Researcher: The target's N-terminal methionine sits right in the binding site, next to an exposed strand. The target is a DUF1840 domain-containing protein from Legionellales, possibly just one domain of it, and the design is an 81-residue minibinder.

Target: MITFSSDAYENISYFSDVAKSLLSLMGHSGTVPGAFKAAEVPHALSSLQQGLGQDKNKTSPYPQDNDDESEPQIGLAKRAIPLINMLQAAIKKNCDVMWS

Starting binder: SIKVTLEEFLKELEKYVKDKEKAKELAEFAKKYPKDFEKMINEFAKGNYAEYYRGKGPIQYDPMILWLIKKIVKKIAKRKQ

Backbone model:
């Protein structure tokens, strides 16, 4: 798993394939560990949001509780919401964003 | 109340998760932070998972990861009732 961290927000963990997909959308090669400096975060966020084509899918990212063992279909845009919130917080507080 | 150990969680994870690479990633993460992870799965066993969905735990997770953890914990807890 890959964990994103910033002084502006709580840590967020993703499976490695998901994290690398998100980094690719942010314009990064996906190397681990890595960082965006505070000055780079606005462009990274803009690139991520353009790649996701979203904001209009802000229903709950969490599936309803049931006894079915089937994996729910949750879109990447919904799964990215915690990271988007971190990037927004980092912009407001002028903080770096890191992952490892 | 029902208690779920890290060992029980890891056994159930291996048994029920079809994607073995993701199961390994989650298992390695759980073993790296065993006390915090075991605390979380016991809160889930009590039905206290909503706070983790709202990001009030020490770490926030991808929604898919939280769903998987909840599913596994609920299966163990149901078996112990």
């Amino acid at each position: 798993m890959i964990t994103f961290s910033s002084d502006a927000y709580e840590n967020i963990s993703y499976f490695s394939d998901v994290a690398k997909s998100l980094l690719s959308l942010m314009g990064h090669s996906g190397t681990v560990p890595g960082a965006f400096k505070a000055a780079e975060v606005p462009h990274a966020l803009s690139s991520l949001q353009q790649g996701l084509g979203q904001d209009k899918n802000k229903t709950s990212p969490y599936p309803q509780d049931n006894d079915d063992e089937s994996e729910p279909q949750i879109g990447l845009a919904k799964r990215a919401i915690p990271l988007i919130n971190m990037l927004q917080a980092a912009i407001k507080k002028n903080c770096d964003v890191m992952w490892s | 109340s029902i208690k779920v150990t890290l060992e029980e969680f890891l056994k159930e994870l291996e048994k029920y998760v079809k994607d073995k690479e993701k199961a390994k990633e989650l298992a390695e993460f759980a073993k790296k932070y065993p006390k915090d992870f075991e605390k979380m799965i016991n809160e889930f066993a009590k039905g206290n998972y909503a706070e983790y969905y709202r990001g009030k735990g020490p770490i926030q997770y991808d929604p898919m990861i939280l769903w998987l953890i909840k599913k596994i914990v609920k299966k163990i807890a149901k078996r112990k009732q």

Modeller: All the complexes are modelled, so structures and binding outcomes alike are predictions, not measurements.

Researcher: Each step mutates the reference, the best binder so far. Which way do K to A at position 22 and W to R at 67 move binding?

Modeller: Downward, in the prediction. A22 loses a salt bridge to target D17. R67 gains one to target E71 but gives up tryptophan's broad contact with target P63, S70 and E71. The pose shifts, and the binder loses packing on target Y62.

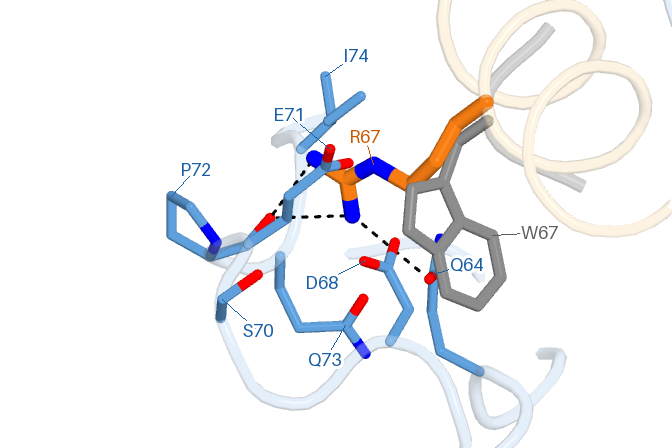
W to R at 67 near target S70, E71 and P72, with the old side chain gray, the new orange and the target blue. In every panel, a dashed line is a polar contact in that particular model; the text counts only contacts that most of the models share.

Researcher: Do E to I at 25 and P to V at 63 raise, lower or preserve binding?

Modeller: They lower predicted binding sharply, leaving no reliable complex. Binder E25, in helix 2, hydrogen-bonds to target M1 and S16, which an isoleucine side chain cannot do. Binder P63, starting helix 5, rests on target P61, Y62 and R79. Either change could be responsible.

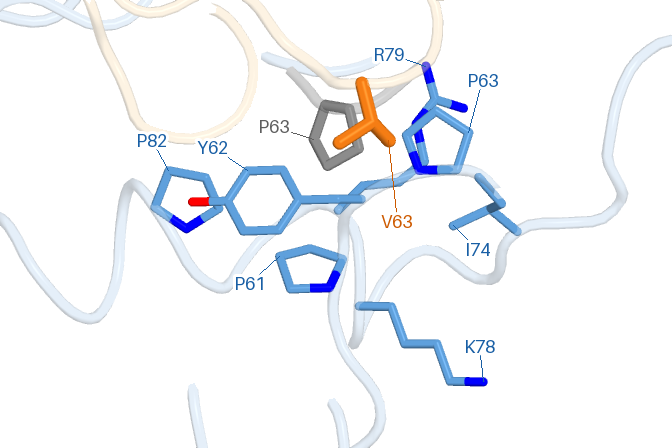
P to V at 63 near target P61, Y62 and R79.

Researcher: How do F to W at 29 and D to P at 62 change binding?

Modeller: They erode it severely, with no convincing pose predicted. Binder D62 pairs its backbone with target S13 and forms a salt bridge with target R79. Proline has neither an amide hydrogen nor a charge, though the larger ring at 29 might also crowd target M1.

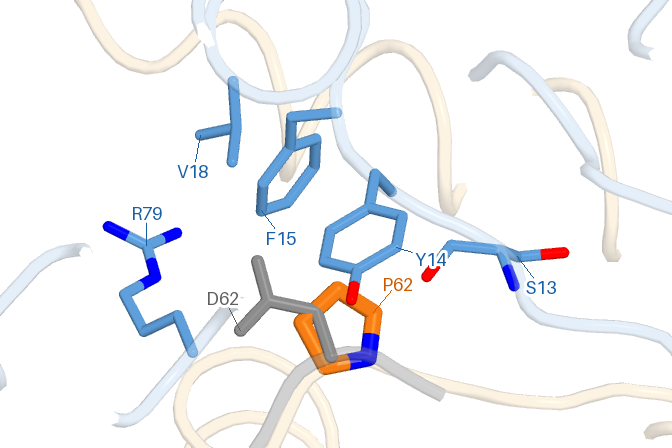
D to P at 62, laid onto the earlier pose, near target S13 and R79.

Researcher: Where do Y to F at 53 and I to M at 59 take binding?

Modeller: Upward, as modelled, and both enter the reference. F53 still lies against target Y62 without the hydroxyl. In the binder's loop, isoleucine only grazes the target, whereas the longer, flexible M59 settles onto target N11, which may help.

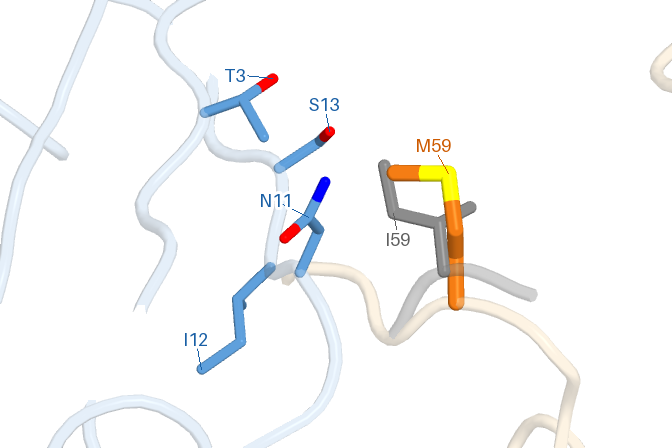
I to M at 59 near target N11 and S13.

Researcher: Is binding raised, lowered or preserved by L to I at 26 and Q to H at 60?

Modeller: Lowered, by prediction. I26 sits more closely on target F15. H60 keeps the backbone pairing with target N11 and S13 and reaches target E10, but loses glutamine's hydrogen bond to target Y9.

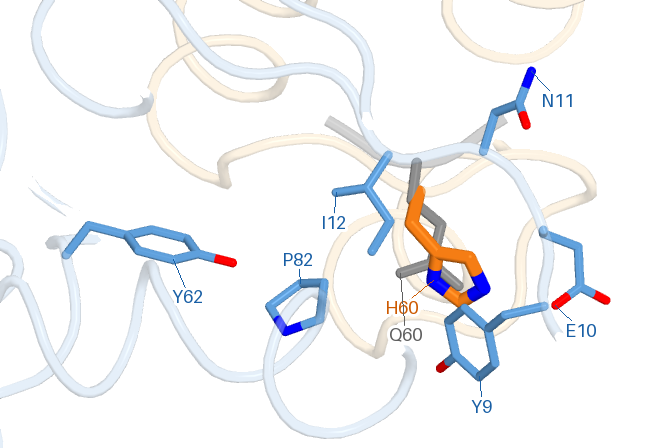
Q to H at 60 near target Y9, E10 and I12.

Researcher: What do K to S at 22 and E to P at 25 do?

Modeller: They greatly erode predicted binding. The salt bridge to target D17 and the hydrogen bonds to target M1 and S16 disappear, and both new residues scarcely reach the target. Proline may also distort helix 2.

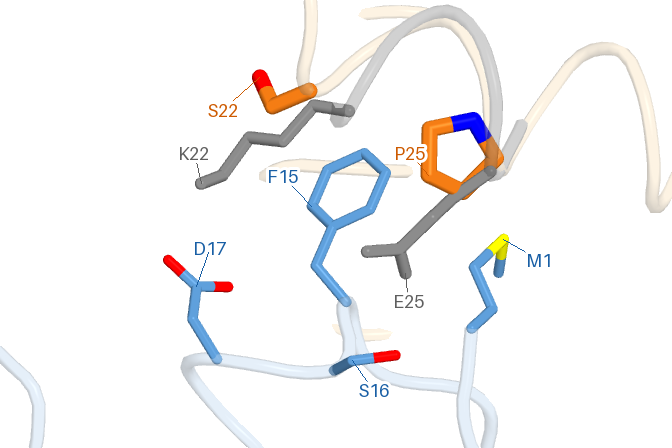
E to P at 25 and K to S at 22 near target M1, F15, S16 and D17.

Researcher: Which direction for K to I at 39, Q to H at 60 and I to V at 69?

Modeller: Downward, in the model. H60 again lacks the bond to target Y9, and binder E25 packs less against target S16. Positions 39 and 69 make no lasting target contact, so any effect there is probably indirect.

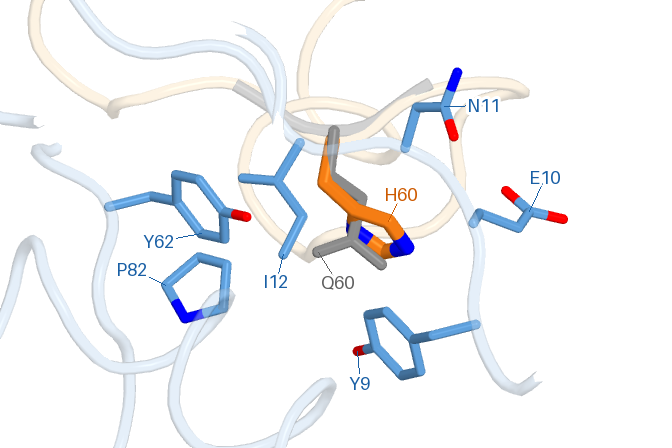
Q to H at 60 near target Y9, N11 and I12.

Researcher: Do F to Y at 29 and P to A at 63 raise, lower or preserve binding?

Modeller: They raise predicted binding and join the reference. Y29 keeps an aromatic ring on target M1. A63 touches the target only lightly, giving up proline's packing on target Y62 and R79. Contacts alone don't explain the gain, though a smaller, less rigid residue might let its neighbours settle.

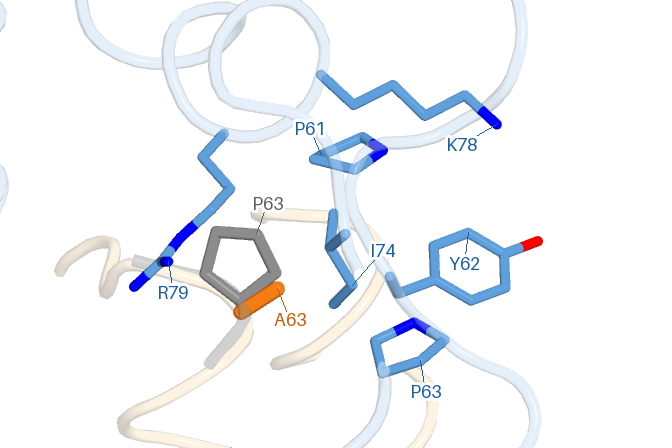
P to A at 63 near target Y62, I74 and R79.

Researcher: How does binding change with Q to H at 60, A to P at 63 and I to V at 69?

Modeller: It is predicted to erode. In this reference, Q60 hydrogen-bonds to both target Y9 and E10, and histidine loses both bonds. Proline regains contact with target R79, while V69 stays off the interface.

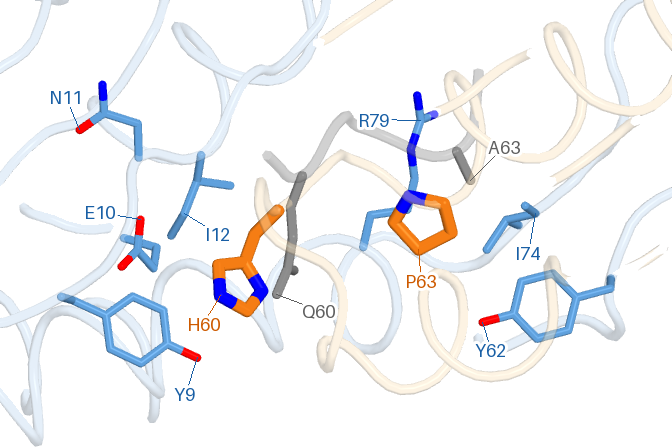
Q to H at 60 and A to P at 63 near target Y9, E10 and R79.

Researcher: And which way with just Q to H at 60 and A to P at 63?

Modeller: Downward again, as computed. The same hydrogen bonds go and the same proline contact returns, so the drop does not require valine at 69.

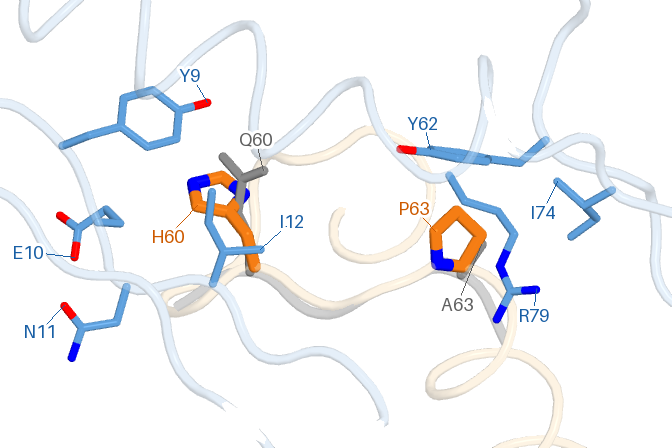
Q to H at 60 and A to P at 63 near target Y9, I12 and R79.

Researcher: Do F to Y at 53 and D to I at 62 raise, lower or preserve binding?

Modeller: They lower it drastically, and no credible complex is predicted. Tyrosine at 53 docks in the starting design, so suspicion falls on I62, which puts a hydrocarbon where target R79 had a charged partner.

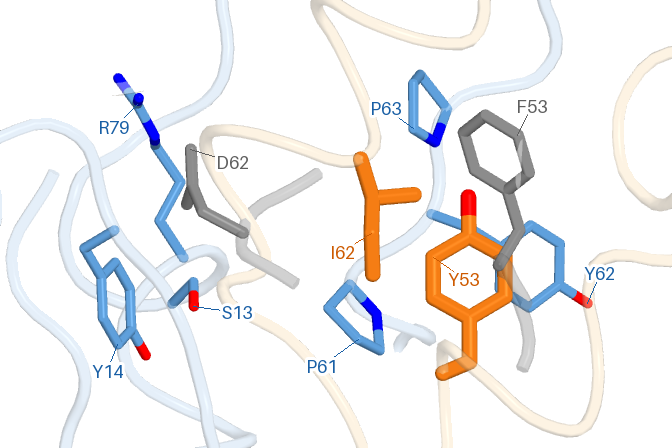
D to I at 62 and F to Y at 53, laid onto the earlier pose, near target S13, Y62 and R79.

Researcher: What is the effect of E to D at 28 and Q to H at 60?

Modeller: They leave predicted binding about as is, and the reference stands. Position 28 has no regular target contact. H60 loses the side-chain hydrogen bonds but keeps the backbone pairing and packing. So histidine can be tolerated, which suggests proline at 63 contributes to the drops when the two come together.

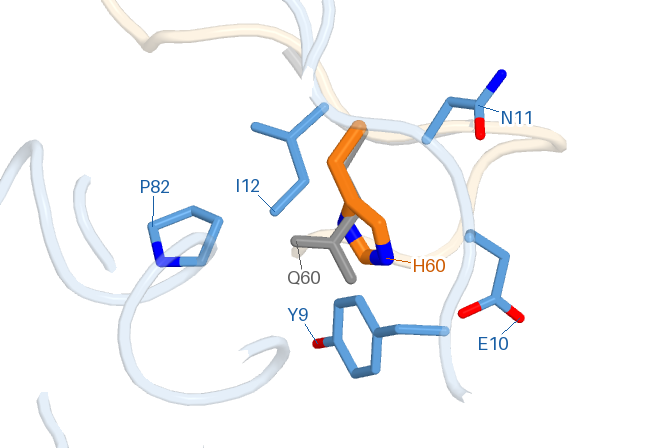
Q to H at 60 near target Y9, E10 and I12.

Researcher: Where do Q to D at 60 and I to V at 65 move binding?

Modeller: Far downward, in the prediction. D60 keeps its bond to target Y9 but stops packing on target Y9 and E10, and brings a negative charge near that glutamate. The smaller V65, in helix 5, retains target M1 and F15 but loses target S13 and Y14. Both shortenings may contribute.

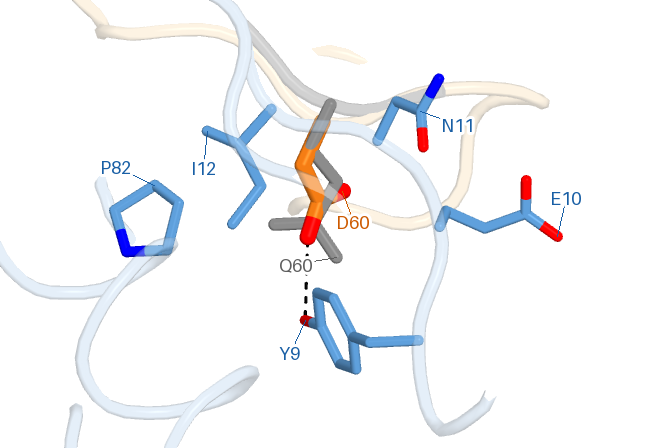
Q to D at 60 near target Y9, E10 and I12.

Researcher: Is binding raised, lowered or preserved by Q to H at 60 and K to R at 71?

Modeller: Roughly preserved, as modelled, so neither is kept. H60 swaps hydrogen bonds to target Y9 and E10 for one to target Y62. R71 still leans on target E69 but loses lysine's bonds to the backbone of target D68 and E69.

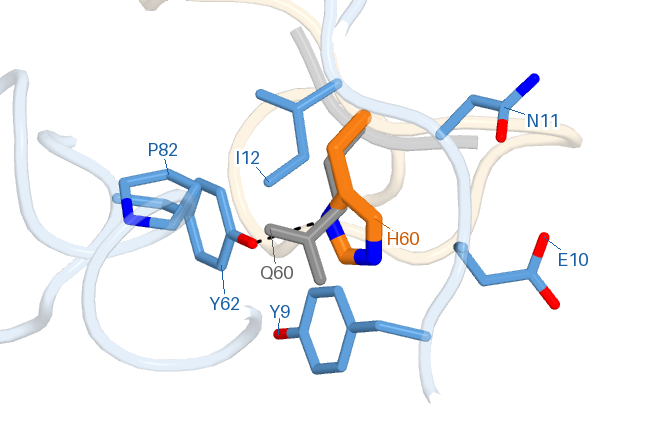
Q to H at 60 near target Y9, E10 and Y62.

Researcher: How do R to Y at 54 and D to E at 62 change binding?

Modeller: They erode predicted binding. Y54 loses a faint contact with target Y62. E62 keeps the backbone pairing and salt bridge but no longer packs on target R79. Length may matter here as well as charge, although this step doesn't separate the two mutations.

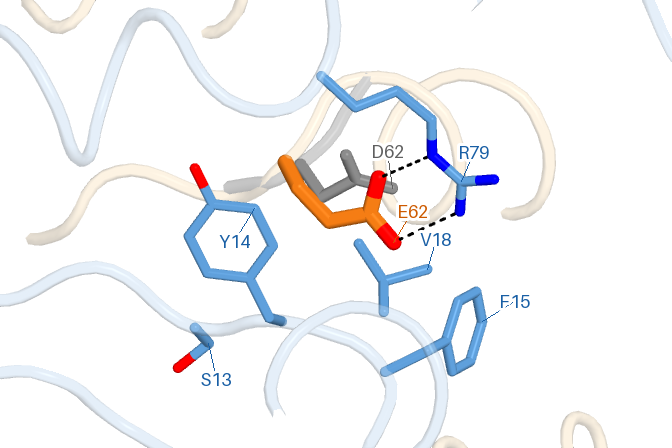
D to E at 62 near target S13, Y14 and R79.

Researcher: In what direction, if any, do K to I at 22 and K to M at 71 move binding?

Modeller: Predicted binding stays about put, as does the reference. I22 still covers target F15 but loses the salt bridge to target D17. M71 loses its backbone partners, while binder K75 gains a salt bridge to target E69. Neither replaced lysine seems essential.

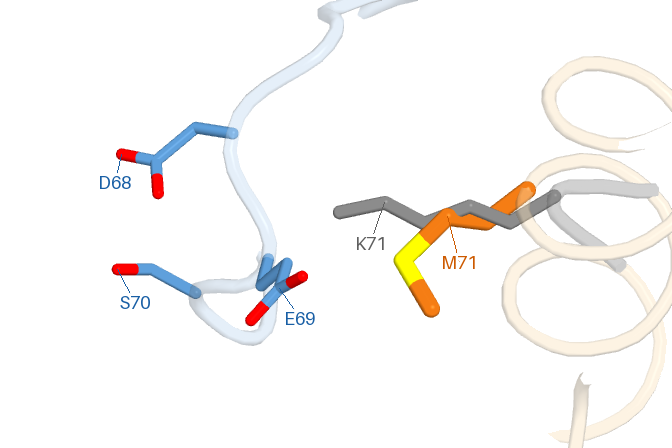
K to M at 71 near target D68 and E69.

Researcher: Do I to F at 65, L to H at 68 and K to N at 71 raise, lower or preserve binding?

Modeller: They raise predicted binding, and all three are kept. F65 lies on target M1 and F15, though it too loses target S13 and Y14. H68 packs on target F15 and E71, where leucine only brushed F15, and N71 leaves the interface. Binder M64 also reaches target F15, and binder D62 bonds to its backbone. Enclosing that aromatic ring plausibly explains the gain.

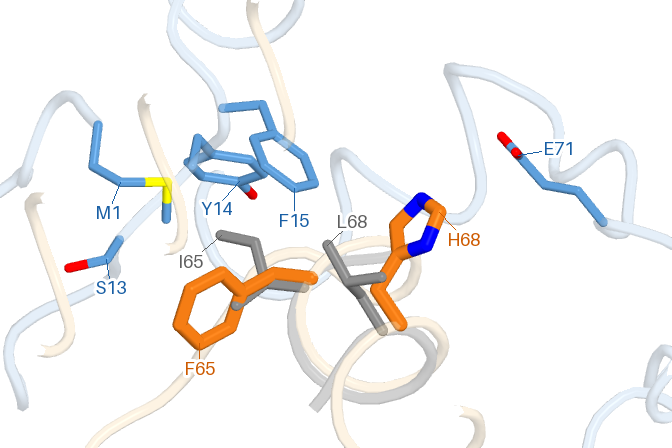
I to F at 65 and L to H at 68 near target M1, F15 and E71.

Researcher: Which design is best overall?

Modeller: That one, with Y29, F53, M59, A63, F65, H68 and N71. It is predicted to bind far better than the start, through a confidently modelled interface.

Final binder: SIKVTLEEFLKELEKYVKDKEKAKELAEYAKKYPKDFEKMINEFAKGNYAEYFRGKGPMQYDAMFLWHIKNIVKKIAKRKQ

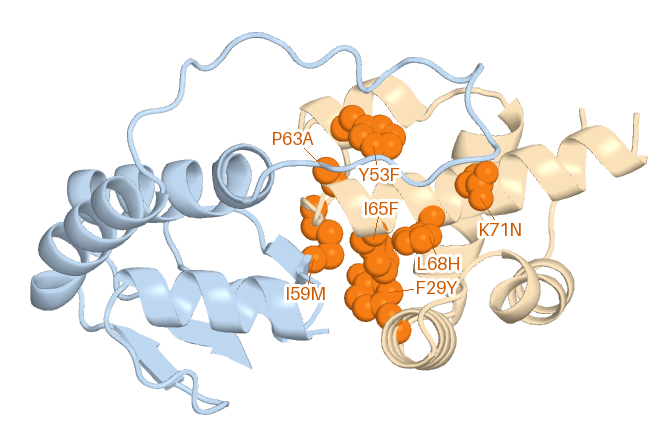
The final complex, with the target pale blue, the binder pale orange and side chains that differ from the start as orange spheres.

Researcher: What does this target want from a binder?

Modeller: The predictions favor a loop whose backbone, at 60 and 62, pairs with target N11 and S13. Position 62 suits aspartate, facing target R79. Position 60 suits glutamine, reaching target Y9 and E10, with histidine sometimes tolerated. Glutamate at 25 holds target M1 and S16.

Around these polar anchors, they favor rings at 29, 65 and 68 against target M1 and F15, methionine at 64 and tryptophan at 67 over target E71 and P72, phenylalanine at 53 on target Y62, methionine at 59 and alanine at 63. The lysines at 22 and 71 look replaceable.

They disfavor proline or isoleucine at 25 or 62, and shortening 60 and 65 together. Since every mutation comes with others, these preferences for single positions remain inferences.